A tryptophan on the YbjN domain-containing protein from Streptomycetaceae sits at one side of a broad, largely hydrophobic helical face, with an exposed strand edge at the other. Our 65-residue minibinder covers this site with three strands and a helix, pairing its third strand with that edge. All structures and outcomes here are computed rather than measured, and real binding may differ.

Target: MTTTWLDFTSLLVKTLGPESVEVDTEKGTTMTAVFEQSLKLSDGTTKKRYQDLHFEYDGENADWIAVTSFIGPADRIDIPALLAFLGEDWKLPAVVVDEQLALRHHFGLPETDGGKGTEAVNKEVLDKAFASAVVVGSLADFLEAHIMEQDEE

Starting binder, our first incumbent: GKKYYSTWNAPVYDDDGNVVETLTINTVLGRDEKTGKWKFEFEIKGKNGDESYELLKKNLSKFLR

Computed backbone of the complex, before any changes:
């Protein structure tokens, strides 16, 4: 038996706070978490930003979760060139989802019947989720800022 | 506190297509002890400071339509 989607979303709401998480109760397959980020600028100042991370299961197996952070509208970008650059030079998991450039990573939910207590299972769930979230999180927002918001100068 | 890390290598290129430097990009997800909130921190490390940042931005700008 694996950790359920409901178990995961409940834990994340408890961990991050209800004000930072929106669970989609109509679809029942998606959840958005809002994180604060500190972006260090080239002039040495730090800018506070907020970014959304989107968690969803693939619809047939709730023990497999995707986490996605969006960069910007795909029609504003030379997608073939950028995907080749990001994938080959930076080794990043970039994709196009719903006409948006994004970074996406996947993780599996742990088994619940391995003789572990609830605290140990919850720790493993958070470890897996946050290990994936850190792959896509701040970097997607950095790319948005430096691709979408650049001056033509 | 518990922190989660991701590290990426980002080569940056001059106008002739030569690698000038490979930057280290570090992302950290951790809990802020004062507020209890989980936050991201983002850092780019390079030998040439502001010049590396400007070249990185130039390299990325060519993909915007």
């Amino acid at each position: 038996m694996t950790t359920t989607w409901l178990d995961f979303t409940s834990l994340l709401v408890k961990t991050l706070g209800p004000e930072s998480v929106e669970v989609d109760t109509e679809k029942g397959t998606t959840m958005t978490a809002v994180f604060e980020q500190s972006l260090k600028l080239s002039d040495g100042t730090t800018k506070k930003r907020y970014q959304d991370l989107h968690f969803e299961y693939d619809g047939e197996n709730a023990d497999w979760i995707a986490v996605t952070s969006f960069i910007g509208p795909a029609d504003r970008i030379d997608i073939p060139a950028l995907l080749a650059f990001l994938g080959e030079d930076w080794k990043l998991p970039a994709v196009v989802v719903d006409e948006q450039l994004a970074l996406r990573h996947h993780f599996g939910l742990p088994e619940t019947d391995g003789g572990k207590g609830t605290e140990a299972v919850n720790k493993e769930v958070l470890d897996k989720a946050f290990a994936s979230a850190v792959v896509v999180g701040s970097l997607a927002d950095f790319l948005e800022a430096h691709i979408m918001e650049q001056d033509e100068e | 506190g518990k922190k989660y890390y991701s590290t990426w290598n980002a080569p940056v290129y001059d106008d002739d297509g030569n690698v000038v430097e490979t930057l280290t990009i570090n992302t950290v997800l951790g809990r802020d002890e004062k507020t209890g909130k989980w936050k991201f921190e983002f850092e780019i490390k390079g030998k040439n400071g502001d010049e590396s940042y400007e070249l990185l931005k130039k390299n990325l700008s060519k993909f915007l339509r």

W8→F, placed in the binder's first strand, leaves predicted binding where it was. The tryptophan lies against target K91, L92, P93, V135 and L139. Phenylalanine keeps L92 and L139 and trades the rest for W90, apparently an even exchange, so the incumbent stays.

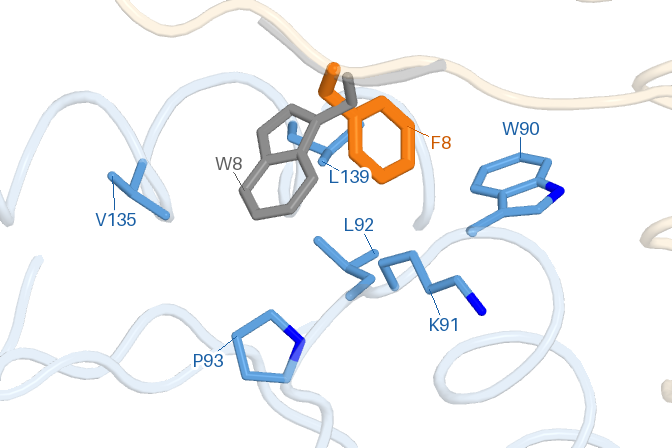
W8→F beside target W90, L92 and L139, with the old side chain gray, the new one orange and target residues blue. Dashes in these pictures mark polar contacts in a single prediction; the text counts only contacts that most of the models share.

Computed against the incumbent, K37→R with E54→K is flat for binding. Arginine preserves the third strand's salt bridge to target E19, and position 54 on the binder helix only grazed target S42, so there is probably little to lose. Neither change is kept.

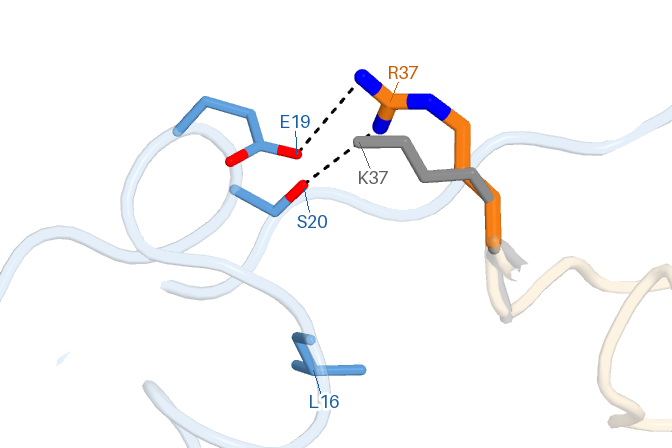
K37→R near target L16, E19 and S20.

The F40→V, I44→M pair compromises predicted affinity and is dropped. Valine maintains the backbone pairing with target E36 and S38 but cannot reach L53, A133, V134, G137 or the S38 surface that the ring covered. Methionine still meets target F142. I suspect the emptied pocket, though the changes are not separated.

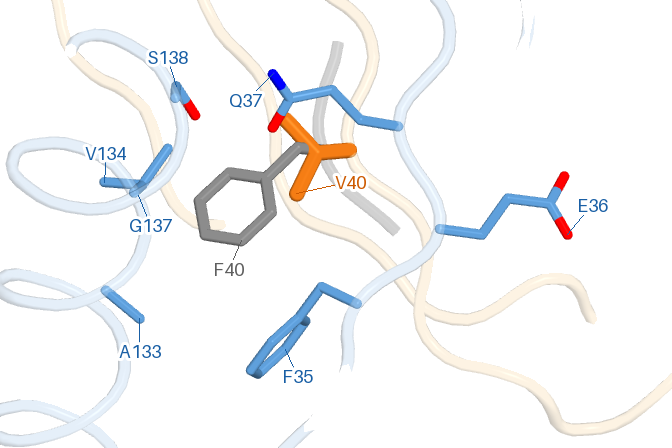
F40→V among target F35, Q37, A133, V134 and G137.

Should Y4→L and F63→I be made together, recognition is expected to deteriorate sharply. In the incumbent, which stays, Y4 hydrogen-bonds to target D127 and covers F130, A131 and V134, while the binder's F63 rests on target A81, L82 and F85. The mutant cannot be placed reliably on the target, so contacts cannot apportion the blame.

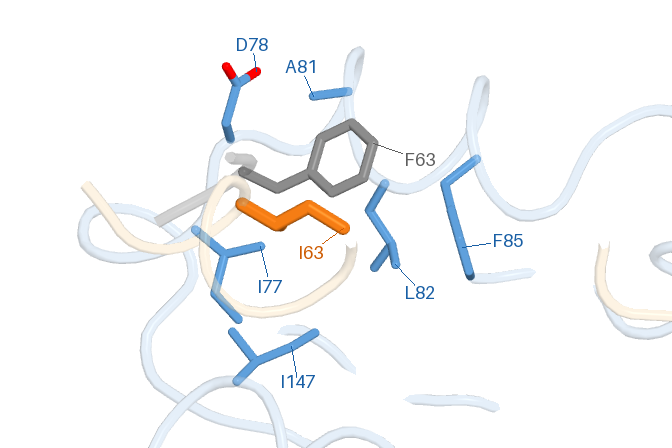
F63→I with target D78, A81, L82 and F85.

The L64→F mutant is predicted to bind about as well and is not retained. This tail residue moves from target R76 to I77 and I147, a more hydrophobic setting that brings no evident benefit.

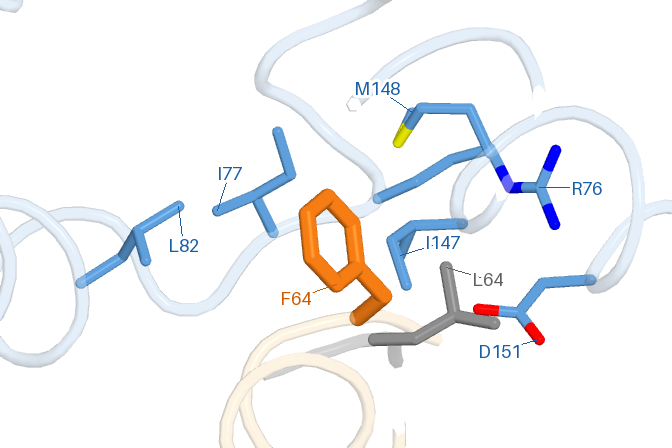
L64→F near target R76, I77 and I147.

The short version for Y13→I: no change expected. Isoleucine holds the first strand's contact with target F85 but gives up the hydrogen bond to D89, which suggests that bond is dispensable. Tyrosine stays.

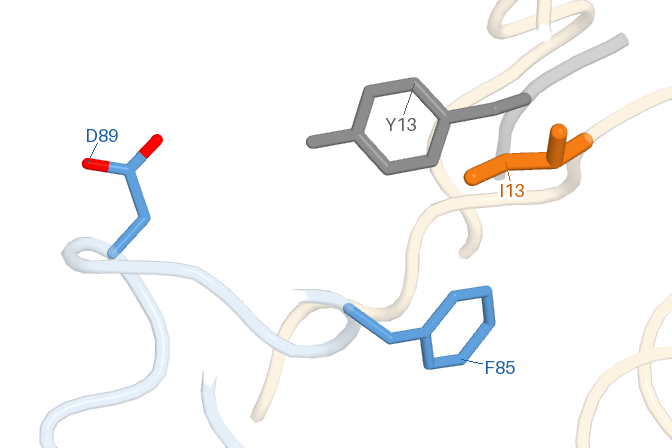
Y13→I beside target F85 and D89.

Putting W38→V into the incumbent does not shift modelled binding. From the third strand, valine still reaches target L16, F35 and F130, though no longer T15. A small hydrophobe seems sufficient, but the change is not carried forward.

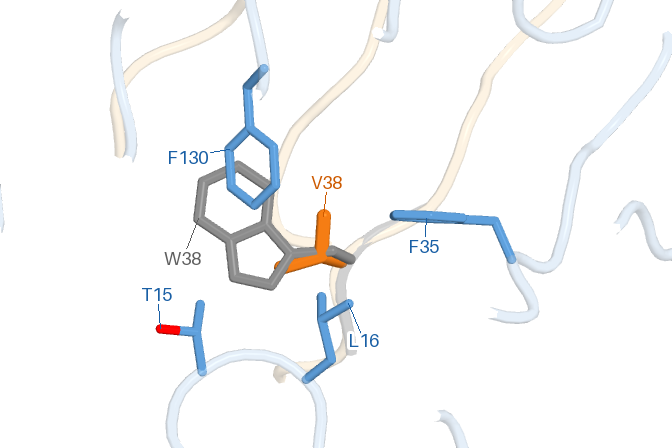
W38→V among target T15, L16, F35 and F130.

For L29→A with R65→P, the computed outcome is negative, and both are discarded. The second-strand leucine fills space between target F35, F130 and V134, whereas alanine only brushes V134. Proline, lacking an amide hydrogen, loses the backbone hydrogen bond to target R76. Either loss could be responsible.

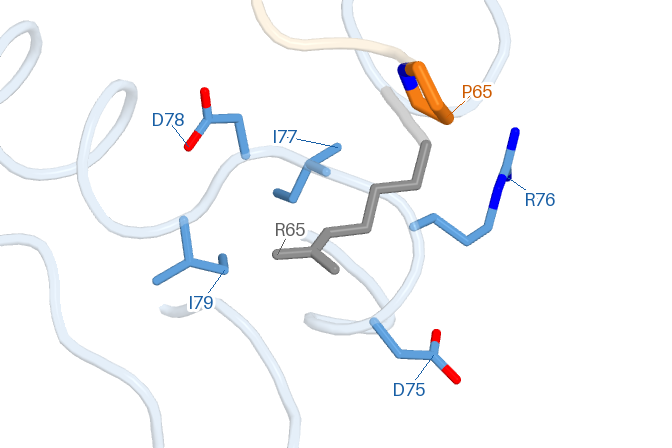
R65→P alongside target R76, I77 and D78.

The F63→H change spares predicted affinity without displacing the incumbent. Histidine keeps the backbone hydrogen bond to target D78 and the seat on A81, L82 and F85, so a more polar ring appears acceptable at this end of the binder helix.

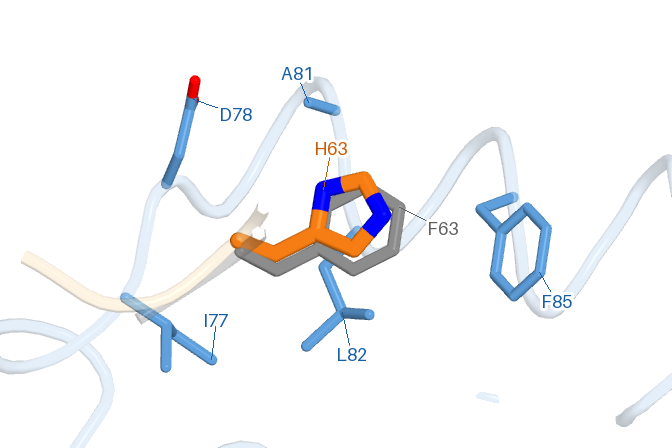
F63→H with target D78, A81, L82 and F85.

With K2→Y and I44→L, recognition is expected to continue unaltered. Tyrosine replaces a like-charge approach to target K123 with a hydrogen bond, and leucine takes over the contact with target F142. The contacts do not explain why this friendlier chemistry earns nothing. Neither change is adopted.

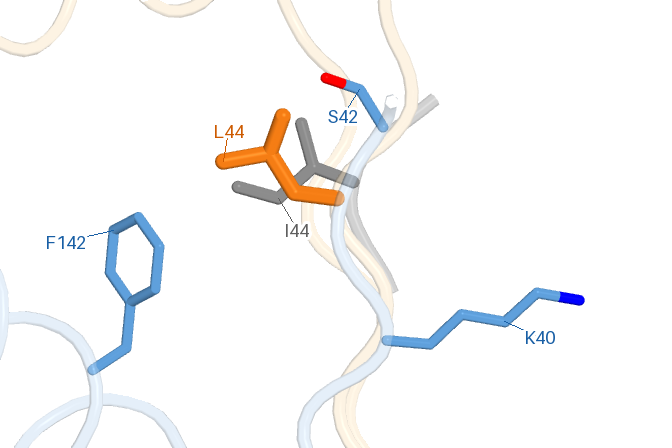
I44→L near target K40, S42 and F142.

The E41→D, F42→M mutant binds about as well in the prediction, so the incumbent stands. Binder position 41 hardly engages the target either way. Methionine reproduces the ring's contacts with target L39, S138, L139 and F142, and the backbone stays paired with S38.

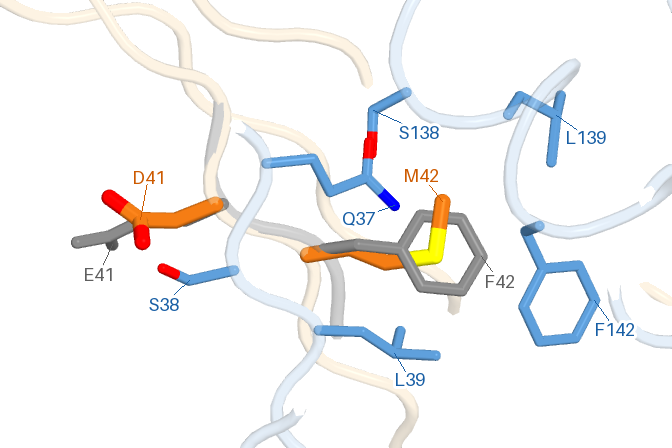
F42→M and E41→D beside target S38, L39, S138 and F142.

In brief, W8→V is predicted to bind better. Valine touches target W90 and L92, giving up the indole's reach to K91, P93, V135 and L139. Since phenylalanine was neutral here, my inference is that a compact, β-branched residue suits this strand and sits more easily against the target than either ring. This mutant becomes the incumbent.

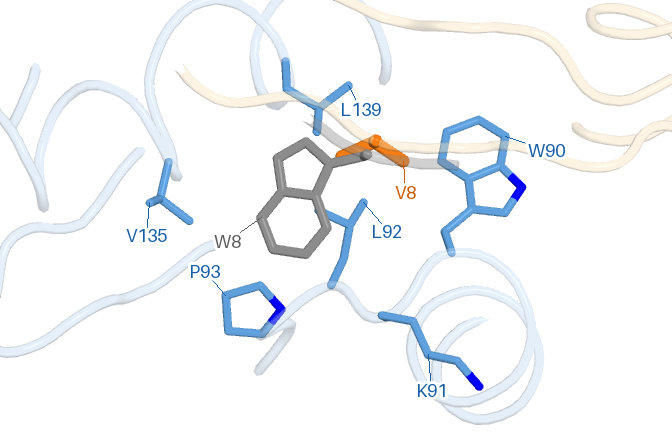
W8→V among target W90, K91, L92, P93 and L139.

Y13→R and E41→R, added to the new incumbent, leave predicted binding unmoved. Binder R13 forms a salt bridge with target D89 in place of a hydrogen bond and the contact with F85, plausibly a fair trade. Binder R41 remains peripheral, and neither is kept.

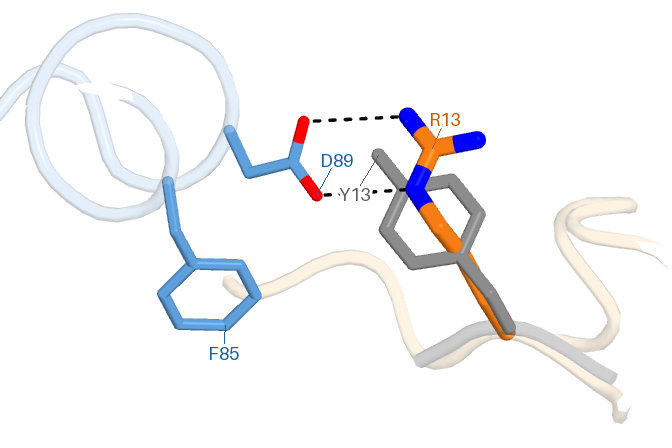
Y13→R beside target F85 and D89.

Set against the incumbent, V8→F with K39→S computes as negative for binding. The ring reaches target V135 and L139 but leaves W90, while serine forfeits the lysine's salt bridge to target E36. This fits the earlier preference for valine at binder position 8, though the lost charge pair may contribute. Both changes are dropped.

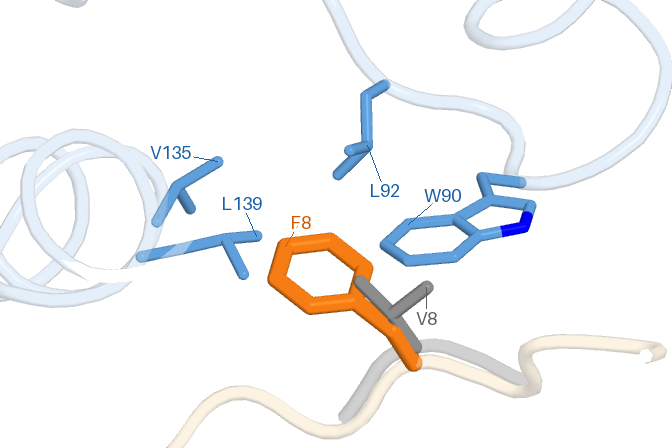
V8→F among target W90, L92, V135 and L139.

The Y4→A, F42→M pair boosts predicted affinity. Alanine stays against target F130 and V134 but sheds A131 and the hydrogen bond to D127. Methionine exchanges target L139 for Q37 and preserves backbone pairing with S38 and K40. Methionine was neutral in its earlier combination, so the gain may depend on context, perhaps on smaller side chains letting the sheet settle differently. Both enter the incumbent.

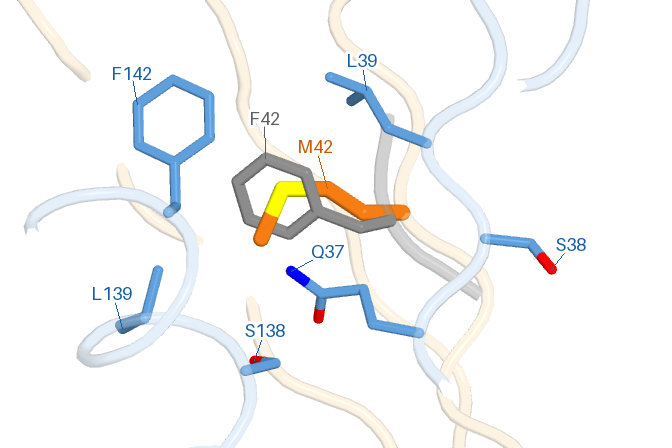
F42→M with target Q37, L39, S138, L139 and F142.

Should M42→F now be made alone, modelled recognition deteriorates greatly. The ring regains target L139 but loses Q37 and the backbone hydrogen bonds to S38 and K40. Phenylalanine supported that pairing when the binder had Y4, so I infer that the sheet needs methionine's flexibility once position 4 is alanine. Methionine stays.

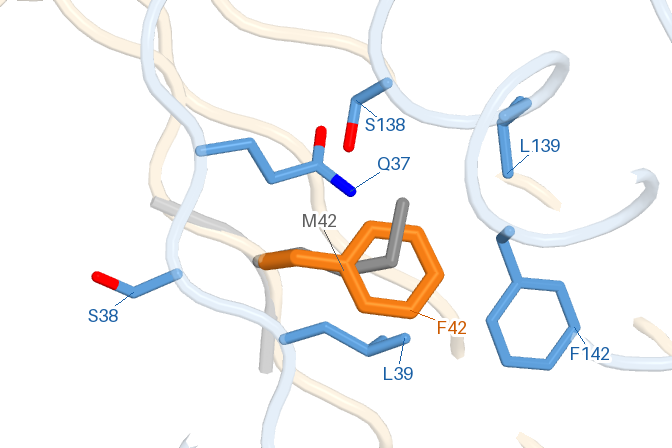
M42→F with target Q37, S38, L39, L139 and F142.

The S61→K, R65→I mutant is predicted to bind better. Serine only skimmed target H146 and Q150, whereas the longer lysine hydrogen-bonds to the backbone of E149. Isoleucine gives up arginine's hydrogen bond to target I77, but keeps the backbone bond to R76 and lies along R76, I77 and D78. Either change could help secure the binder's C-terminal end, and both are carried forward.

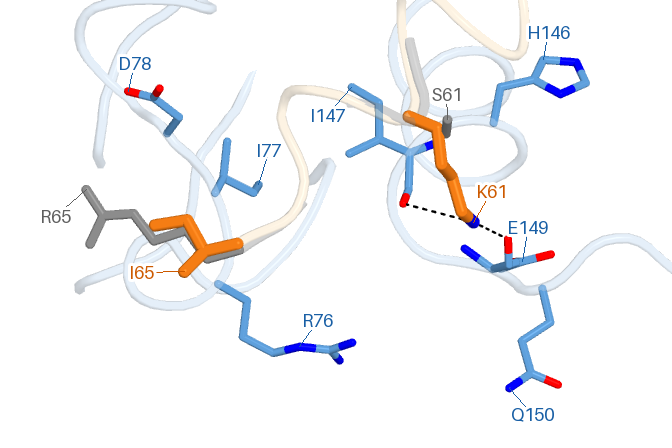
R65→I and S61→K near target R76, I77, D78 and E149.

The best design therefore carries Y4→A, W8→V, F42→M, S61→K and R65→I, and is predicted to bind far better than the start, with a confidently modelled interface.

Final binder: GKKAYSTVNAPVYDDDGNVVETLTINTVLGRDEKTGKWKFEMEIKGKNGDESYELLKKNLKKFLI

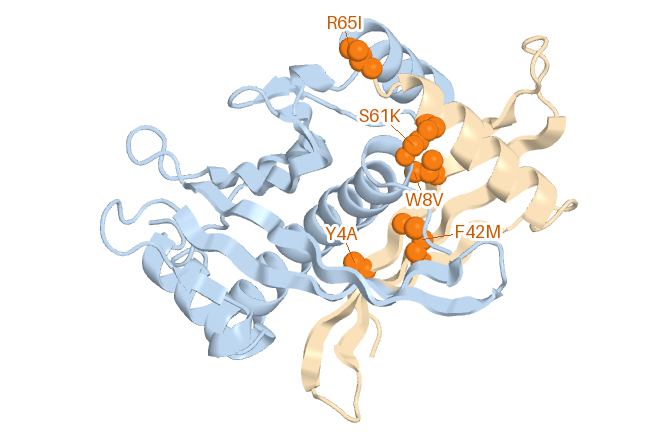
The final complex, with the target pale blue, the binder pale orange and side chains that differ from the start as orange spheres.

The predictions favor a binder whose third strand pairs with target E36 and S38 while turning hydrophobic side chains toward the neighboring helix. On the binder, that means a large ring at 40, methionine at 42 when 4 is alanine, leucine at 29, and compact valine at 8 beside target W90. Toward the binder's C-terminus, they favor a ring at 63, and lysine at 61 together with an isoleucine at 65 that keeps its backbone bond to target R76.

Binder positions 13, 37, 38, 41 and 64 tolerate the substitutions tried. The clearest things to avoid are an aromatic residue at 8 and phenylalanine at 42 alongside a trimmed position 4. Shrinking 29 or 40, removing the charge at 39, isoleucine at 63 and proline at 65 also look unfavorable, though each is seen only in company with another change.